# A helical minibinder against a fimbrial adhesion domain

The site on this fimbrial-type adhesion domain-containing protein from Enterobacterales posed a problem of mixed chemistry. Its strands and loops interleaved valine, isoleucine and proline with small polar side chains, lysine and several aspartates. A binder covering such a surface displaces water from both kinds of group, and generally has to supply partners for the polar ones it buries.

Target sequence: MTKYIISMLLLFSLPSLTYAKEIKTSVVTIYGKVLAKPCTIIPSNKVVDLGDIFTYKLNPYSDWVDFDITMTNCPNVTNNVSAVFSGDYNVANRYFINKGTSTNVGVQIRNKDNSVLIRSGDSINKKIGNVNNSTVIFNLSARVIKLNGPTSSGTLQSIINVTYTWA

Starting minibinder, 75 residues: SALEANVEKLLPKLKEEMPQAYSDLKQYYDAYLEQPDNKDLKEALKRNAKQYKKLYKRRMRRKRREEGGEDDDDD

None of these binders was made or assayed, and all structures and binding effects were computed.

In the starting model, binder helix 2 set Q20, D24, Q27 and Y28 along the target segment from I42 to V47. The binder's next loop reached target N73 and T135, while helix 3 met target T135, T72, D68, K46 and D52. Each round altered the working design, meaning the best one so far, and swaps were carried forward only if they improved the prediction.

## Helix 2 and the adjoining loop

Round 1 tried Q20G, which tied with the working design on predicted affinity. The binder's glutamine had rested against target V47, whereas glycine, with no side chain, made no lasting contact. That patch of packing therefore seemed to contribute little, and Q20 stayed.

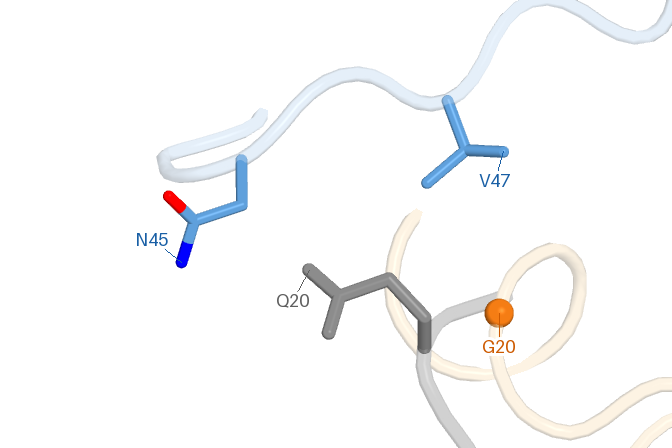
Q20G beside target N45 and V47, with the old side chain in gray, the new residue in orange and target residues in blue. Here and below, any dashes link polar atoms that lie close in one sampled model; the discussion ignores those that don't recur across predictions.

In round 2, the binder carrying D24Y was computed to bind less favorably than the working design. The aspartate on helix 2 had lain against target P43 and hydrogen-bonded to the backbone of target V47. The tyrosine variant could not be placed reliably on the target, leaving no new contacts to inspect. A rigid aromatic ring may have been too bulky so close to the target's main chain. The swap was dropped.

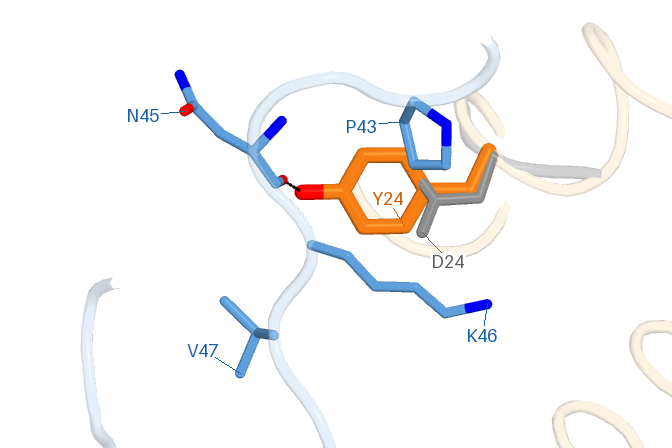
D24Y with target P43, N45, K46 and V47.

Round 3 introduced Q35H, which was inconsequential for modelled binding. From the loop between binder helices 2 and 3, glutamine had hydrogen-bonded to target N73, and histidine did the same. Both side chains can donate and accept hydrogen bonds, which probably made them interchangeable here. Q35 was retained.

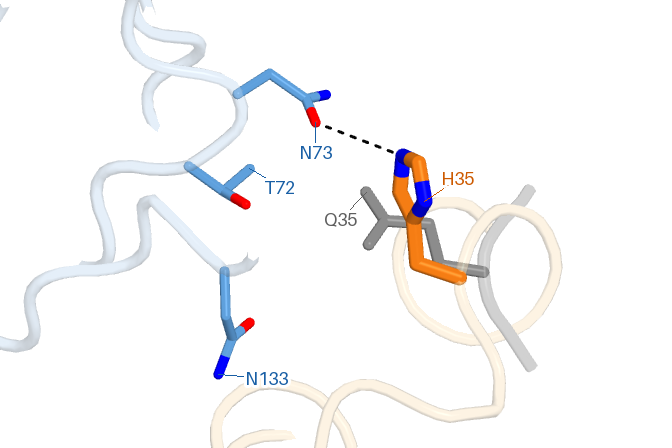
Q35H with target T72, N73 and N133.

## Helix 3 and the polar center

With Y52Q+R58F in place in round 4, the binder matched the working design in predicted binding. Both helix 3 residues had been marginal: Y52 grazed target K46 and V47, and R58 grazed target D49, G51 and D52. Neither replacement held a contact. Elsewhere, binder Y28 lost its hydrogen bond to target D68 and leaned on target T70, binder L41 reached target T135, and binder R47 came near the like charge of target K112. These gains and losses may have cancelled, and neither swap was kept.

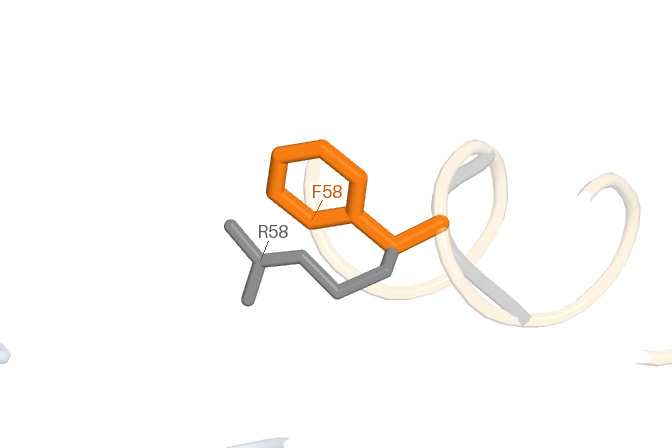
R58F, with the earlier binder superposed on the new pose and no target residue near enough to draw.

Round 5 tested L55V, which won on predicted affinity against the working design. Leucine on helix 3 had only brushed target D49, while valine settled against it. Valine offers nothing to a carboxylate's charge, so the gain was probably one of fit, with the shorter, branched side chain sitting more snugly there. V55 entered the working design.

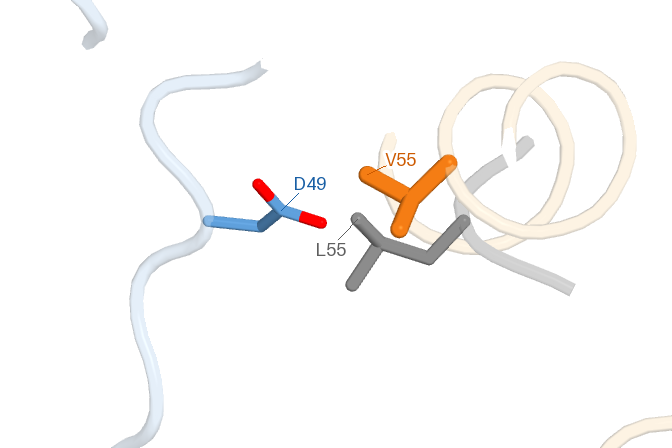
L55V next to target D49.

In round 6, the Y28F binder was computed to bind less well than the updated working design. Tyrosine on helix 2 had covered target I42 and P43 while hydrogen-bonding to the backbones of target I42 and D68 and to the D68 side chain. Phenylalanine preserved the packing but, lacking the hydroxyl, made none of those bonds. The bonds from binder Q27 to target S44 and from binder N48 to target D68 also vanished, although binder Y52 gained one to target K46. The hydroxyl appeared to support a wider polar network, and Y28 stayed.

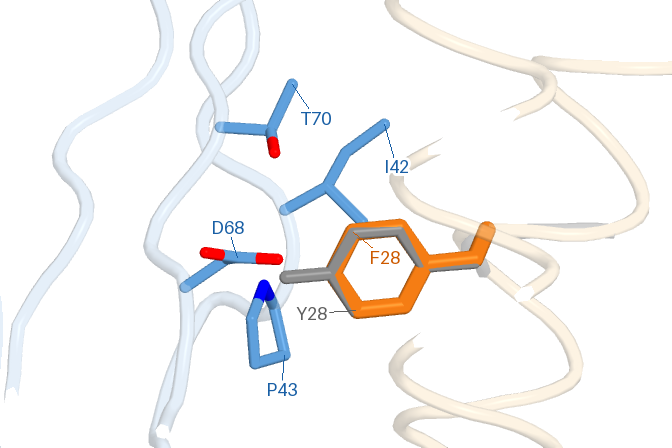
Y28F with target I42, P43, D68 and T70, the earlier binder superposed on the new pose.

Round 7 brought N48E, which was predicted to harm binding. The helix 3 asparagine had bridged target K46 and D68 through hydrogen bonds. Glutamate formed a salt bridge with K46 and a hydrogen bond to the D68 backbone, but also put its negative charge beside that of D68. Binder Y28 meanwhile traded its bond to the D68 side chain for bonding and packing with target T70. Repulsion plausibly outweighed the new salt bridge, whereas a neutral amide could serve both of the target's opposite charges. N48 was retained.

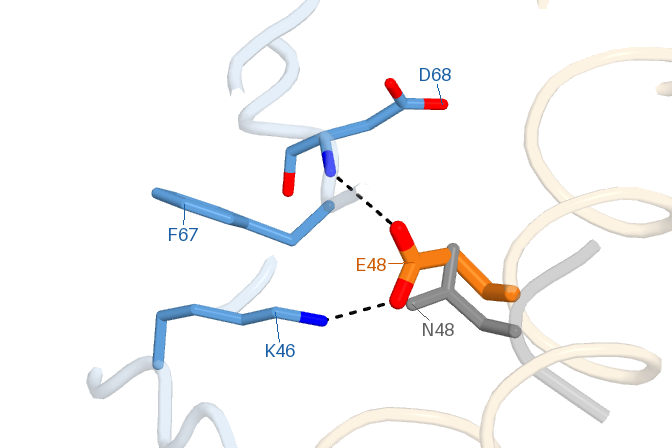
N48E with target K46, F67 and D68.

With R61K in round 8, the binder was level with the working design in modelled affinity. Neither arginine nor lysine at this helix 3 position engaged the target consistently, and the charge was unchanged, so there was little apparent reason for binding to shift. R61 remained.

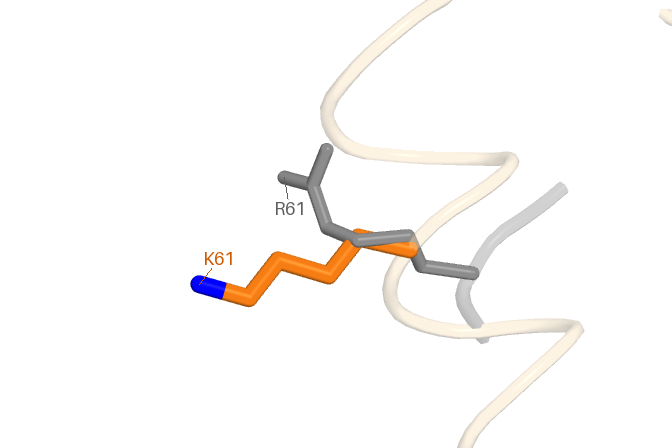
R61K, with no target residue within drawing distance.

## Helix 2 and the start of helix 3

Round 9 combined D24S+Q27I, and the variant lost heavily to the working design on predicted affinity. Both original helix 2 residues had pressed against target P43. Binder D24 had also bonded to the backbone of target V47, and binder Q27 to the backbone and side chain of target S44. No dependable bound arrangement emerged for the variant. Loss of these polar attachments was a reasonable explanation, but this round alone could not divide the blame. The pair was discarded.

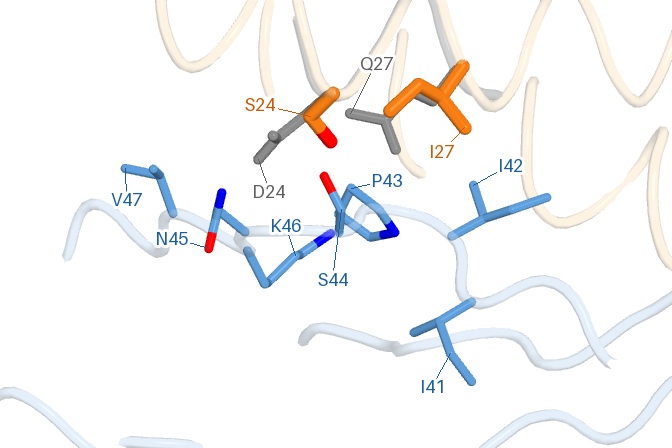
D24S+Q27I with target I41 through V47, the variant superposed on the earlier design's pose.

In round 10, the binder carrying D24S alone was computed to bind comparably to the working design. Serine stayed against target P43 and gave up the hydrogen bond to the target V47 backbone at no evident cost. This pointed to Q27I, by itself or in combination with D24S, as the source of the previous loss, consistent with an isoleucine side chain being unable to hydrogen-bond to target S44. The working design kept D24.

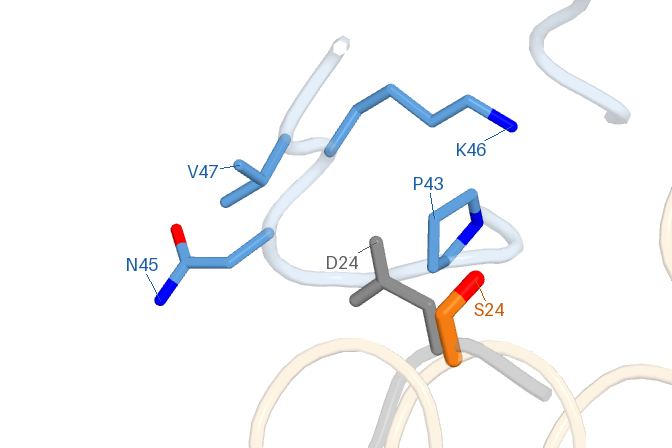
D24S with target P43, N45, K46 and V47.

Round 11 tried D40L, which benefited predicted binding. Near the start of helix 3, aspartate had touched only target T135, while leucine spread across target N132, T135 and I137. Its neighbors engaged too: binder Q35 hydrogen-bonded to target T72, binder N38 lay against target N132, and the backbone of binder K39 bonded to that same asparagine. The target's threonine methyl and isoleucine side chain likely suited a hydrocarbon better than a carboxylate, which is costly to strip of water. L40 was carried forward alongside V55.

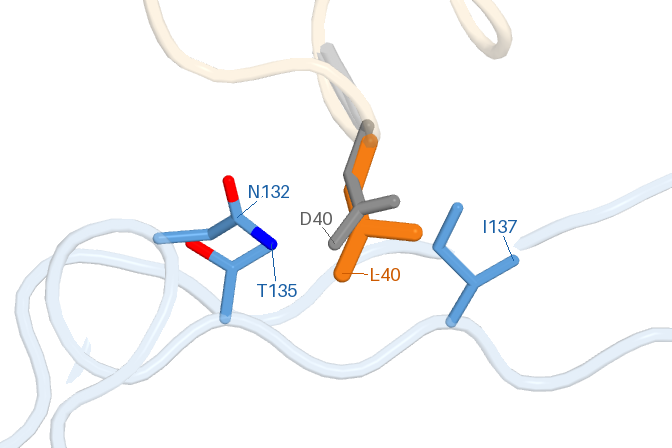
D40L with target N132, T135 and I137.

With D24E in round 12, the binder matched the working design's computed affinity. Glutamate preserved the contacts with target P43 and the V47 backbone, and its extra length reached target K46 for packing and a salt bridge. That lysine lost its hydrogen bond with binder N48 and gained one with binder Y52. Binder L41 picked up target T135, while binder V55 slipped off target D49. The salt bridge thus seemed part of an even exchange, and D24 stayed.

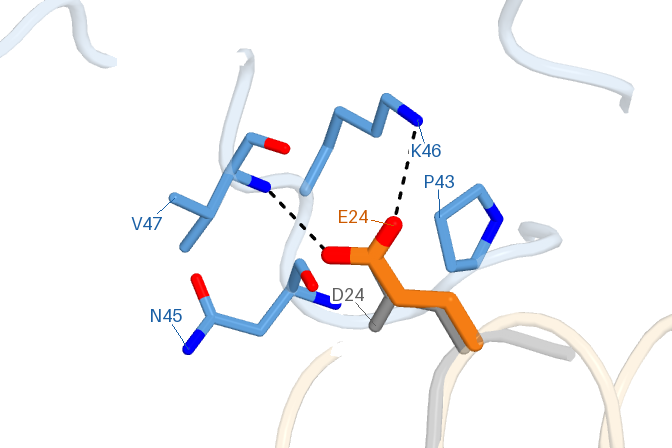
D24E with target P43, N45, K46 and V47.

Round 13 tested Q20N, which lost to the working design on predicted affinity. By now the helix 2 glutamine both touched target V47 and hydrogen-bonded to the backbone of target N45. The shorter asparagine kept only the V47 contact. Binder D24 gained a salt bridge to target K46, but target D49 lost its packing with binder V55 and its salt bridge with binder R58. Since glycine had been tolerated here in an earlier design, shortening alone did not explain the result. A shift that loosened helix 3 was one possibility. Q20 was retained.

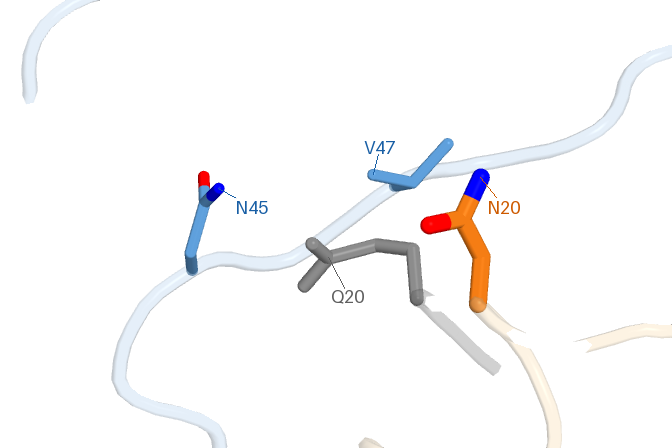
Q20N with target N45 and V47.

## Helix 3 along target K46 to D49

In round 14, the binder carrying V55Y+R59H was computed to bind more favorably than the working design. Where valine had met only target D49, tyrosine lay across target V48 and D49 and hydrogen-bonded to the D49 backbone. Binder position 59 had no persistent contact before or after. Binder Y28 and Y52 each gained a hydrogen bond to target K46, and Y28 released the backbone of target I42.

The contacts suggested a role for the tyrosine, but neither swap was tested alone, so the gain belonged to the pair. They also suggested that small size was not the requirement at position 55, since valine and tyrosine both found a seat that leucine had missed. Both swaps were adopted.

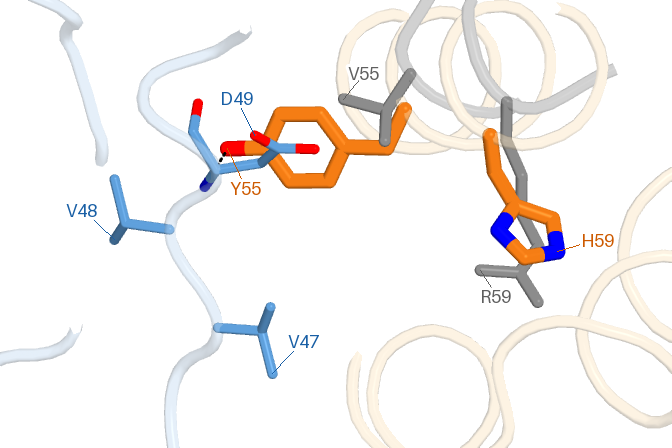
V55Y+R59H with target V47, V48 and D49.

Round 15 introduced Y52E, which was predicted to be very harmful to binding. The helix 3 tyrosine had hydrogen-bonded to target K46, but glutamate scarcely reached that lysine despite its complementary charge. Binder Y28 also lost its bond to K46 and returned to the backbone of target I42. Glutamine had been tolerated at position 52 in round 4, in a paired swap made while the tyrosine was still marginal. The penalty could therefore have reflected a network that formed later, or the added negative charge facing an aspartate-rich site, and the contacts did not settle which. Y52 stayed.

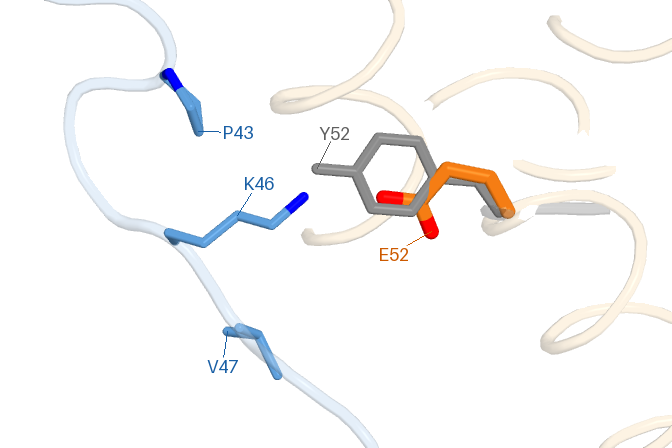
Y52E with target P43, K46 and V47.

## The whole interface

The best design was the one from round 14, carrying D40L+L55Y+R59H relative to the start. Its predicted binding was far better than the starting binder's, and its interface was modelled with confidence.

Final sequence: SALEANVEKLLPKLKEEMPQAYSDLKQYYDAYLEQPDNKLLKEALKRNAKQYKKYYKRHMRRKRREEGGEDDDDD

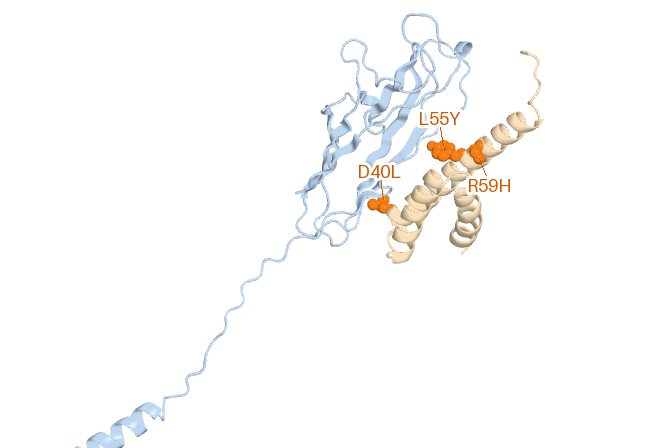
The final complex, with the target in pale blue, the binder in pale orange and the side chains that differ from the start as orange spheres.

The predictions favored a center of neutral hydrogen-bonding side chains on the binder. These were glutamine at 27 for target S44, tyrosine at 28 with its ring on target I42 and P43 and its hydroxyl toward target K46 and D68, asparagine at 48 between those two charges, and tyrosine at 52 for target K46. On the flanks they favored close packing, with leucine at 40 against target T135 and I137, and valine at 55 against target D49 or, better still when accompanied by H59, tyrosine across target V48 and D49. Binder arginines also paired with target aspartates (R47 with D68, R58 with D49, and R62 and R65 with D52), although no round isolated their value.

Binder positions 35 and 61 tolerated similar side chains, and position 24 accepted aspartate, serine or glutamate. The predictions argued against tyrosine at 24, asparagine at 20, isoleucine at 27 (at least alongside serine at 24) and removal of the hydroxyl at 28. They also disfavored glutamate at 48 or 52, where neutral polar side chains were the better partners for target K46.